# Side-chain chemistry at a nanobody interface with a nucleotidyltransferase domain

A site that mixes exposed hydrocarbon with charged groups asks a binder to cover the nonpolar surface without stranding charges away from water. The target here, a nucleotidyltransferase domain protein from Methanoregulaceae, presents such a mixture across its helices, strands and loops. The binder is a 125-residue nanobody. All structures are computed, and every gain, loss or tie in binding is a prediction, not a measurement.

Target sequence: MVKREVLKIVNFLEDRLKEHGLHNARLIVFGSHATGQAHKGSDIDIAIVSDEFEGKDIFERAKMTQDAEILTVRTYRVPLDIVTLSTREYREGKSAIVEYVKEGAVIPSRSPPRSSPSSI

Starting nanobody: QVQLVESGGGSVQAGGSLRLSCAASGNTSRLTNMGWFRQGPGKEREGVASIYLRFGLTYYTDSVKGRFTISQDNAKNTIYLQMNSLKPEDTAMYFCAGRARVLLEGTLGDPFFYWGRGTQVTVSS

Folding the sequences together gives this model.
Amino acid sequence: MVKREVLKIVNFLEDRLKEHGLHNARLIVFGSHATGQAHKGSDIDIAIVSDEFEGKDIFERAKMTQDAEILTVRTYRVPLDIVTLSTREYREGKSAIVEYVKEGAVIPSRSPPRSSPSSI
Amino acid sequence: QVQLVESGGGSVQAGGSLRLSCAASGNTSRLTNMGWFRQGPGKEREGVASIYLRFGLTYYTDSVKGRFTISQDNAKNTIYLQMNSLKPEDTAMYFCAGRARVLLEGTLGDPFFYWGRGTQVTVSS
Repeated sequence: MVKREVLKIVNFLEDRLKEHGLHNARLIVFGSHATGQAHKGSDIDIAIVSDEFEGKDIFERAKMTQDAEILTVRTYRVPLDIVTLSTREYREGKSAIVEYVKEGAVIPSRSPPRSSPSSI
Repeated sequence: QVQLVESGGGSVQAGGSLRLSCAASGNTSRLTNMGWFRQGPGKEREGVASIYLRFGLTYYTDSVKGRFTISQDNAKNTIYLQMNSLKPEDTAMYFCAGRARVLLEGTLGDPFFYWGRGTQVTVSS
């Protein structure tokens, strides 16, 4: 169960991602904040899953998310650990870390996906 | 503040193998990702393989999947690129890259991205 303060931070991050051009992303909290084992000062581990990452390496993806990450860290004074996955990598990945992300807490989008009403 | 030094480049015939190394030094705790880029003659620099250092999650460009493997040795602050079944089109200068974490209080002028000087890989037919 994700605490209310973590949910607020992740919703803020989602809004900043949309403002900076990443419109169709799912955010998943994993690690200690998802299992309830977080201590004060723990990083928030977040996976950003989006079709918009397809065909891009993780440095290109970092440039797509970096401004939103900076704004969130500056506003809430909390360290974030971000991984980025395409939807295909999330769905089809077999590594232990992808399975760990799949066990995380999916944060509901506060807006429907743009231009793709049939997406699941 | 972070220095990246590549090694292991060289010449090899098509079908051969090489292993690249990239040692990070300095304030390496700031790095979240490391990876390999390459630039061939007359081509733009492209990402080849990368890794999230804490999580071990990897990425590969399609043209190297199944042939190249990125790995890390955390004790040595080093990543590797094992390159098998090399082709002439793999000929390029290979660069190590690192990405720094977003800090709570940024140091003025610190870069988010660090680059090595590169190591040449040449694959002859």

Numbering runs sequentially along each chain and follows no antibody scheme. Each variant changes the nanobody and is compared with the baseline, the best design up to that point.

## The binding loops along the target's helices

The binder with Tyr59 to Ala and Phe112 to Ser is predicted to match the starting design, which remains the baseline. In CDR2, Ala59 gives up the tyrosine's contacts with target Lys56 and Asp57. In CDR3, Ser112 only grazes target Gln66, whereas the phenylalanine lies against both Gln66 and Ile70. Either these rings contribute little, or new contacts from binder Leu104 and Leu108 compensate.

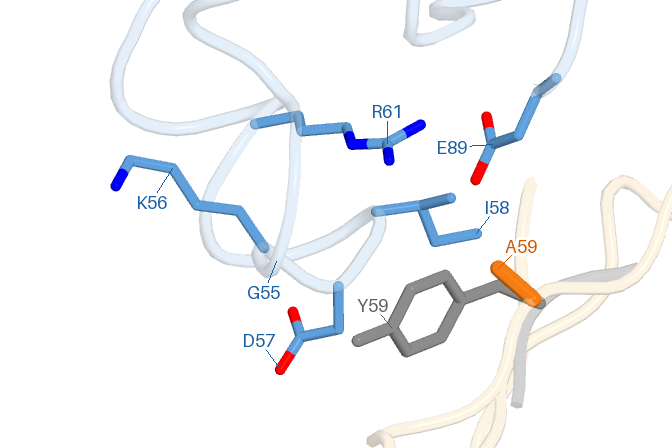
Tyr59 to Ala near target Lys56, Asp57 and Ile58, with the old side chain gray, the new one orange and target residues blue. Dashes in these pictures mark polar contacts in a single prediction; the text counts only contacts that most of the models share.

Should the binder carry Gly106 to Thr, its predicted affinity rises, and this variant becomes the baseline. The CDR3 glycine has no stable contact, while threonine rests against target Ile70 and forms a backbone hydrogen bond to Arg74. Binder Leu108 also settles onto target Asp67 and Ile70. The branched side chain probably both covers nonpolar helix surface and restricts a flexible loop.

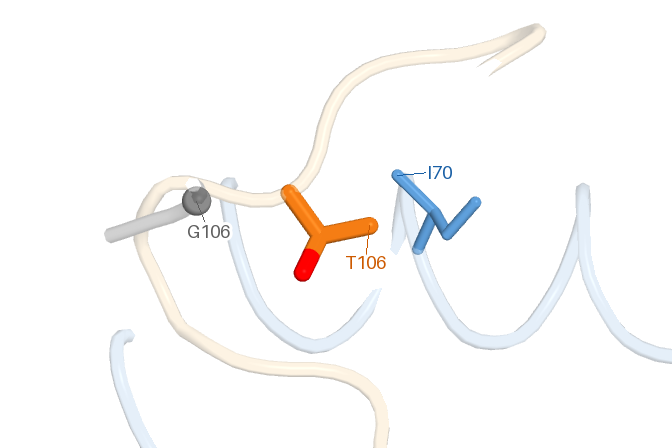
Gly106 to Thr beside target Ile70.

Should Tyr52 to Ile, Gly98 to Tyr and Phe112 to His be made, recognition of the target is expected to continue essentially unaltered, so the baseline stands. Ile52 keeps the tyrosine's contact with target Ile58 but loses Val83 and both hydrogen bonds to Thr84. Tyr98, like the glycine, hardly reaches target Phe59, and His112 loses Ile70 and only skims Gln66. The Thr84 bonds appear dispensable here, although a new backbone hydrogen bond from binder Asp110 to target Gln66 may offset their loss.

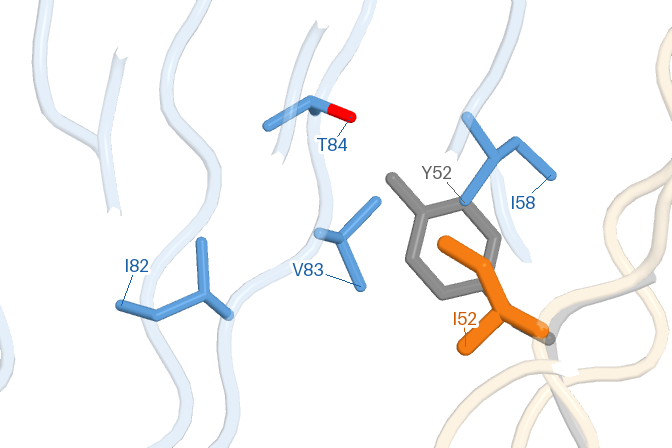
Tyr52 to Ile near target Ile58, Val83 and Thr84.

Under Leu108 to Asn, modelled affinity barely moves, and the change is not kept. The polar amide leaves target Asp67 and Ile70 and only brushes Arg74. Binder Thr107 takes over from Thr106 against Ile70 and hydrogen-bonds to Arg74, which suggests that this stretch of CDR3 can meet the helix in several ways.

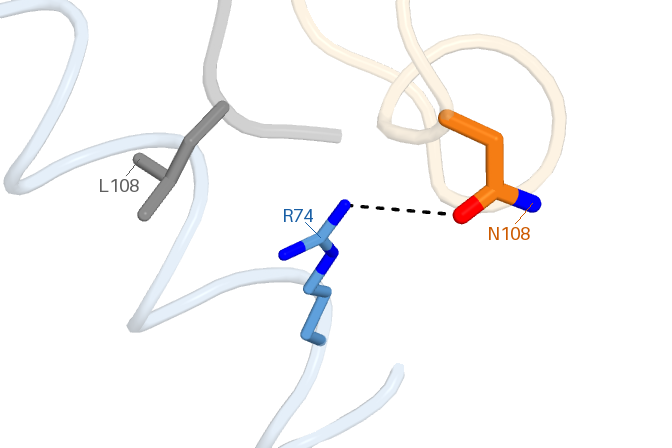
Leu108 to Asn near target Arg74, with the old binder laid onto the new pose.

## CDR2 at the target's strands and around Ile58

Computational assessment of Tyr52 to Arg with Gly98 to Lys places the variant far below the baseline. Arg52 trades the tyrosine's contacts with target Ile58 and Thr84 for a salt bridge to Asp81 and a hydrogen bond to the Ile82 backbone. Lys98 finds no lasting partner. Meanwhile, binder Arg101 loses its bridge to Asp81, and binder Phe55 leaves Asp81 and Val83. The new arginine may displace existing interactions, or the lysine may be poorly accommodated; the two effects cannot be separated.

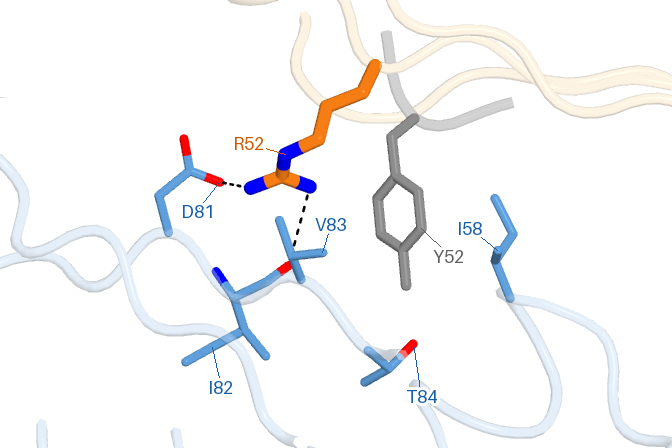
Tyr52 to Arg among target Ile58, Asp81, Ile82 and Thr84.

The model indicates that Phe55 to Glu leaves the interface about as strong as before, so phenylalanine stays. Glutamate keeps the ring's contacts with target Val83 and Ile97 but loses Phe30 and brings a negative charge close to Asp45 and Asp81. Binder Arg101 again loses its bridge to Asp81. The contacts do not explain why this apparent repulsion costs so little.

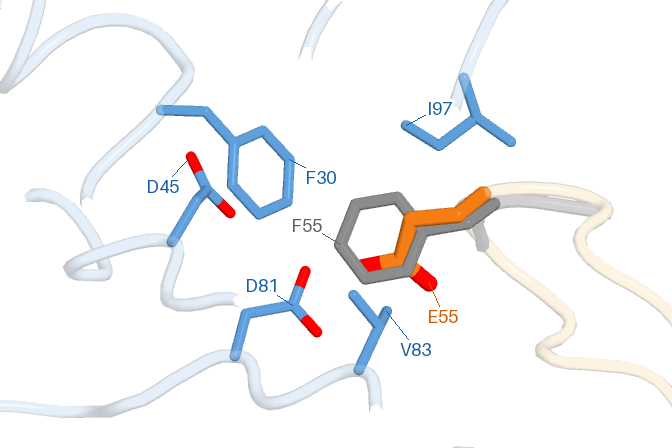
Phe55 to Glu near target Phe30, Asp45, Asp81, Val83 and Ile97.

The binder with Ser50 to Arg and Ile51 to Val is predicted to underperform the baseline. Ser50 fits against target Ile58 and Phe59, but arginine keeps only Ile58, and Val51 loses the isoleucine's marginal contact with that residue. The pose shifts, pulling binder Phe37 off target Phe59 and breaking the hydrogen bonds from binder Tyr52 to target Thr84. A long, charged side chain plausibly crowds this nonpolar patch, though it is not tested alone.

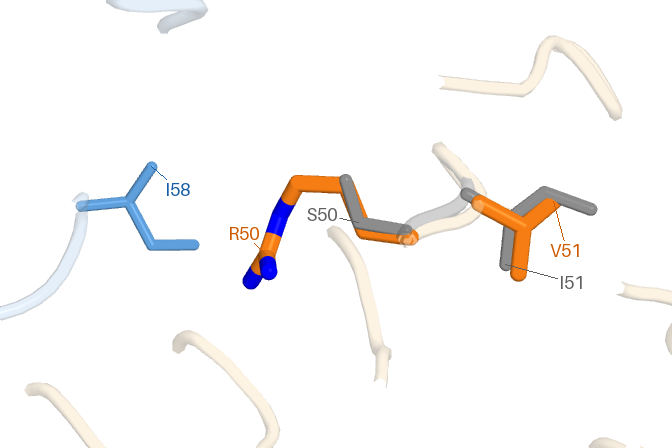
Ser50 to Arg and Ile51 to Val near target Ile58, with the old binder laid onto the new pose.

Should the binder carry Asn33 to Ser, Gly35 to Leu and Tyr52 to Ile, its affinity is expected to fall. In CDR1, Ser33 loses the asparagine's contacts with target Ile58 and Phe59, while Leu35 reaches Ile58. Ile52 leaves target Ile58, Val83 and Thr84 for Ile97. Since Ile52 is tolerated in an earlier combination, suspicion falls on the CDR1 changes or their interplay with it.

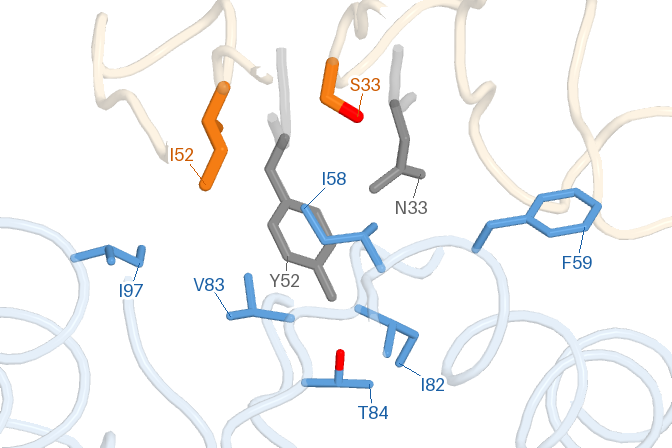
Tyr52 to Ile and Asn33 to Ser near target Ile58, Phe59, Thr84 and Ile97.

Should Ser50 to Arg, Leu57 to Tyr and Tyr59 to Trp be made, predicted recognition deteriorates sharply. No reliable pose emerges, so the new contacts are unknown. In the baseline, these positions touch target Ile58 and Phe59, Leu85 and Ile97, and Lys56 and Asp57, respectively. Enlarging all three may overfill the space between the proteins.

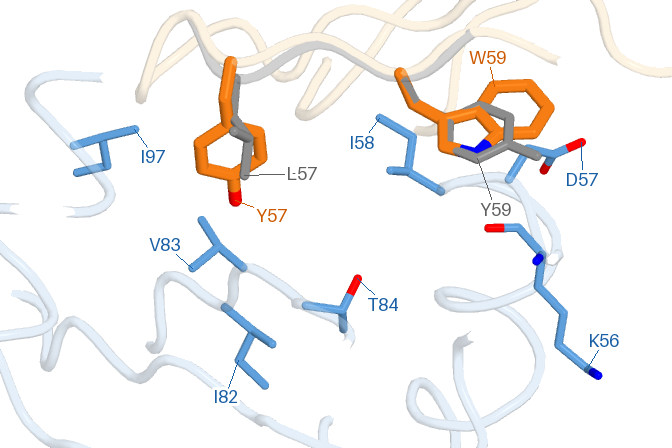
Leu57 to Tyr and Tyr59 to Trp near target Lys56, Asp57 and Ile97, with the variant laid onto the earlier design's pose.

Under Arg54 to Ile, Phe55 to Ser and Thr107 to Ala, computed affinity moves steeply downward. Isoleucine cannot replace the arginine's salt bridges to target Asp45 and Asp81, and Ser55 retains only Ile97 of the ring's partners. Ala107 gains a backbone hydrogen bond to target Arg74, but binder Thr106 and Leu108 leave Ile70. Because position 55 tolerates glutamate, the lost charge pairing is a likely contributor, though it is not isolated.

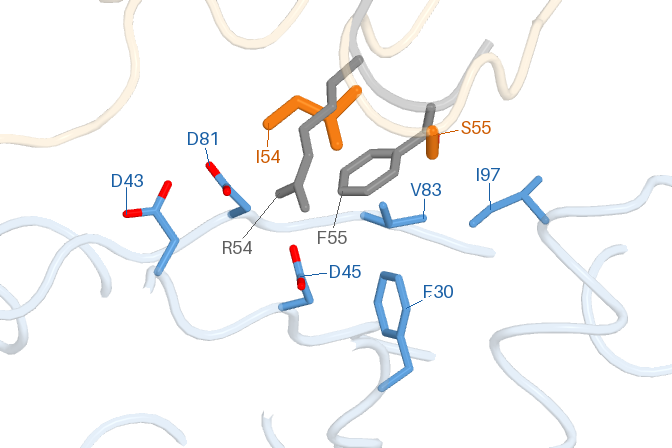
Phe55 to Ser and Arg54 to Ile near target Phe30, Asp45, Asp81 and Ile97.

## CDR3 and CDR1 on the nonpolar surfaces

Evaluation of Leu108 to Glu predicts binding level with the baseline, which still carries only the Thr106 change. Glutamate exchanges the leucine's contacts with target Asp67 and Ile70 for a salt bridge to Arg74, and binder Thr106 slips off Ile70. As with asparagine, polar contacts appear to balance the lost packing.

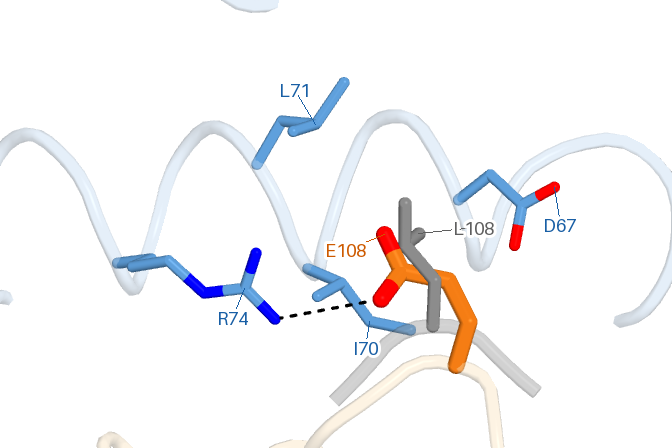
Leu108 to Glu near target Asp67, Ile70 and Arg74.

According to the model, Asn33 to Ile with Leu104 to Ile strengthens the interface, and both changes enter the baseline. Ile33 meets the same target residues as asparagine, Ile58 and Phe59, but offers them hydrocarbon in place of an amide. Ile104 extends the leucine's contact with target Arg77 to Val78 and Pro79, and binder Arg99 gains a hydrogen bond to target Gln66. Better nonpolar matching is a reasonable explanation, but neither change can be credited alone.

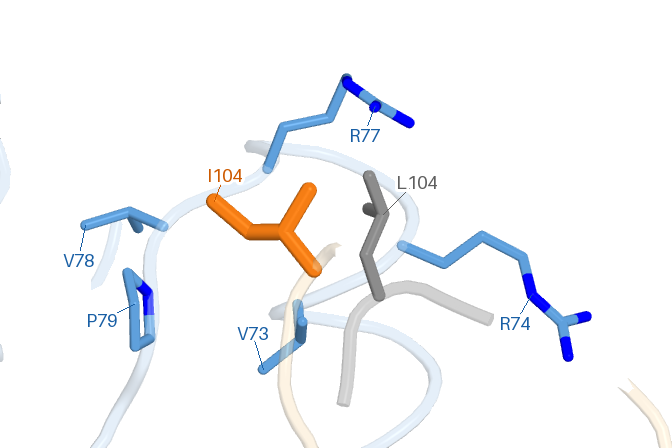
Leu104 to Ile beside target Arg77, Val78 and Pro79.

## The acidic patch and its surroundings

The binder with Phe55 to Leu and Leu57 to Ser is predicted to fall far short of this baseline. Leu55 keeps target Phe30 and reaches Tyr100 but loses Asp81, Val83 and Ile97. Ser57 stays by target Ile97 and exchanges Leu85 for Ala96. Shrinking both neighbors probably leaves too much of the nonpolar surface beside the aspartates uncovered.

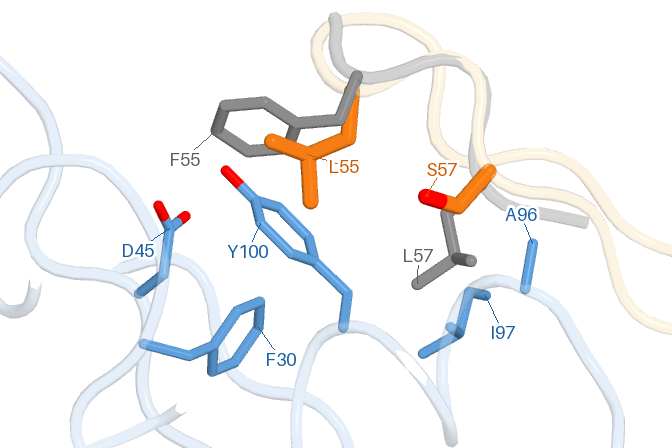
Phe55 to Leu and Leu57 to Ser near target Phe30, Ala96, Ile97 and Tyr100, with the old binder laid onto the new pose.

Should the binder carry Ser50 to Leu, Tyr52 to His and Phe55 to Tyr, its modelled affinity drops. Leu50 adds target Asp57 to the serine's contacts, and Tyr55 preserves the ring's contacts while hydrogen-bonding to Asp45. His52, however, gives up target Ile58, Val83 and Thr84 for a hydrogen bond to the Ile82 backbone, and binder Tyr59 leaves target Lys56 and Ile58. Crowding at position 50 or poorer coverage of Ile58 may outweigh the additions.

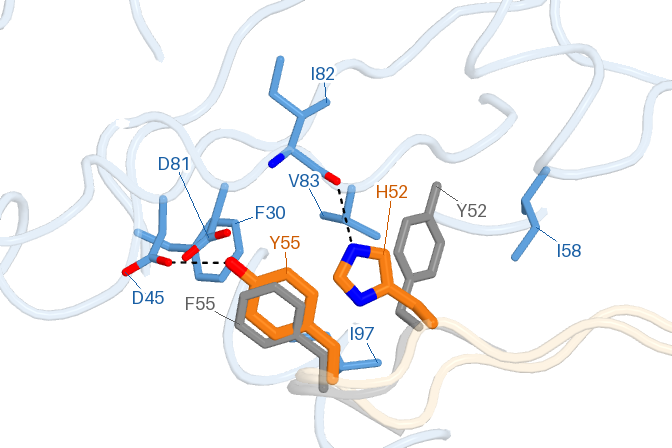
Phe55 to Tyr and Tyr52 to His near target Asp45, Ile58, Ile82 and Val83.

Should Phe55 to Arg be made, recognition is predicted to hold steady, and the baseline is retained. Arginine preserves contact with target Phe30, Val83 and Ile97 and forms a salt bridge to Asp45, but binder Arg101 loses its bridge to Asp81. With both glutamate and arginine tolerated, reaching Val83 and Ile97 seems to matter more here than charge.

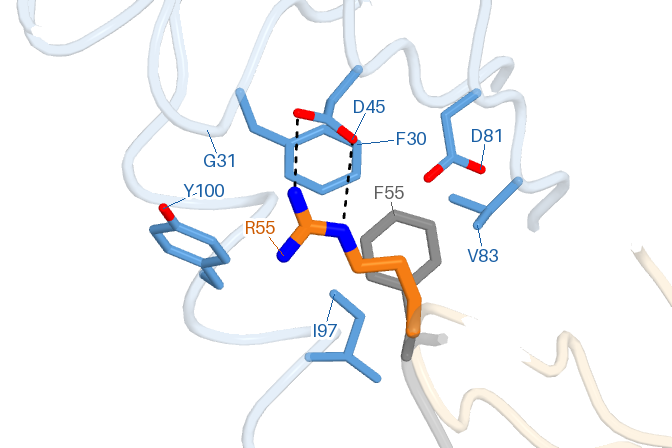
Phe55 to Arg among target Phe30, Asp45, Val83 and Ile97.

Under Ile51 to Thr, Arg101 to Lys and Phe112 to Leu, predicted affinity moves upward, and all three changes are kept. Lys101 pairs with target Asp43 as well as Asp81, whereas the baseline arginine pairs only with Asp81. Thr51 remains marginal to target Ile58. Leu112 keeps Gln66 but releases Ile70, and binder Leu108 gains target Leu71. The added charge pairing may help, but the individual contributions are unresolved.

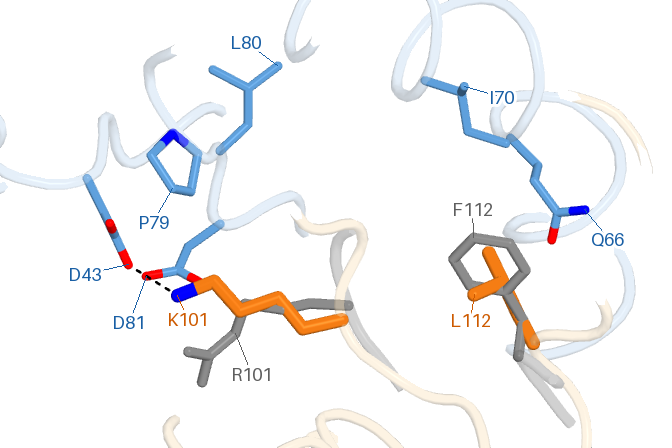
Arg101 to Lys and Phe112 to Leu near target Asp43, Asp81, Gln66 and Ile70.

## The complete interface

The best design carries Asn33 to Ile, Ile51 to Thr, Arg101 to Lys, Leu104 to Ile, Gly106 to Thr and Phe112 to Leu. It is predicted to bind far better than the starting nanobody, with a confidently modelled interface.

Final nanobody: QVQLVESGGGSVQAGGSLRLSCAASGNTSRLTIMGWFRQGPGKEREGVASTYLRFGLTYYTDSVKGRFTISQDNAKNTIYLQMNSLKPEDTAMYFCAGRAKVLIETTLGDPLFYWGRGTQVTVSS

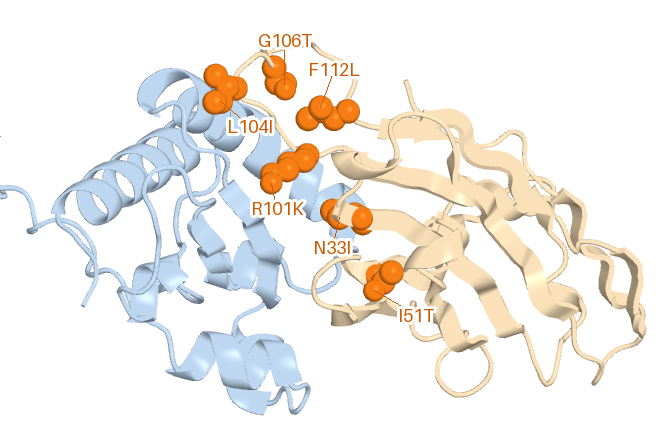
The whole final complex, with the target pale blue, the binder pale orange and side chains that differ from the start as orange spheres.

The predictions favor close nonpolar coverage of target Ile58 and Phe59, supplied by binder Ile33, Phe37, Tyr52, Ala97 and Phe113 together with a small Ser50. They favor positive side chains at binder positions 54 and 101, facing target Asp43, Asp45 and Asp81. Beside these, position 55 suits a side chain that reaches target Val83 and Ile97, with leucine at 57. In CDR3, binder Arg99 pairs with target Glu69, and branched residues suit position 104 by target Arg77 and position 106 against Ile70. Only Thr106 gives a predicted gain as a single change, while binder positions 108 and 112 accept varied chemistry.

The changes to avoid are inferred from combinations. The predictions disfavor bulk at binder position 50, added positive charge at 52 and 98 together, removal of Arg54, and shrinking 55 and 57 at once. They also give no reason to add a salt bridge at the expense of existing contacts.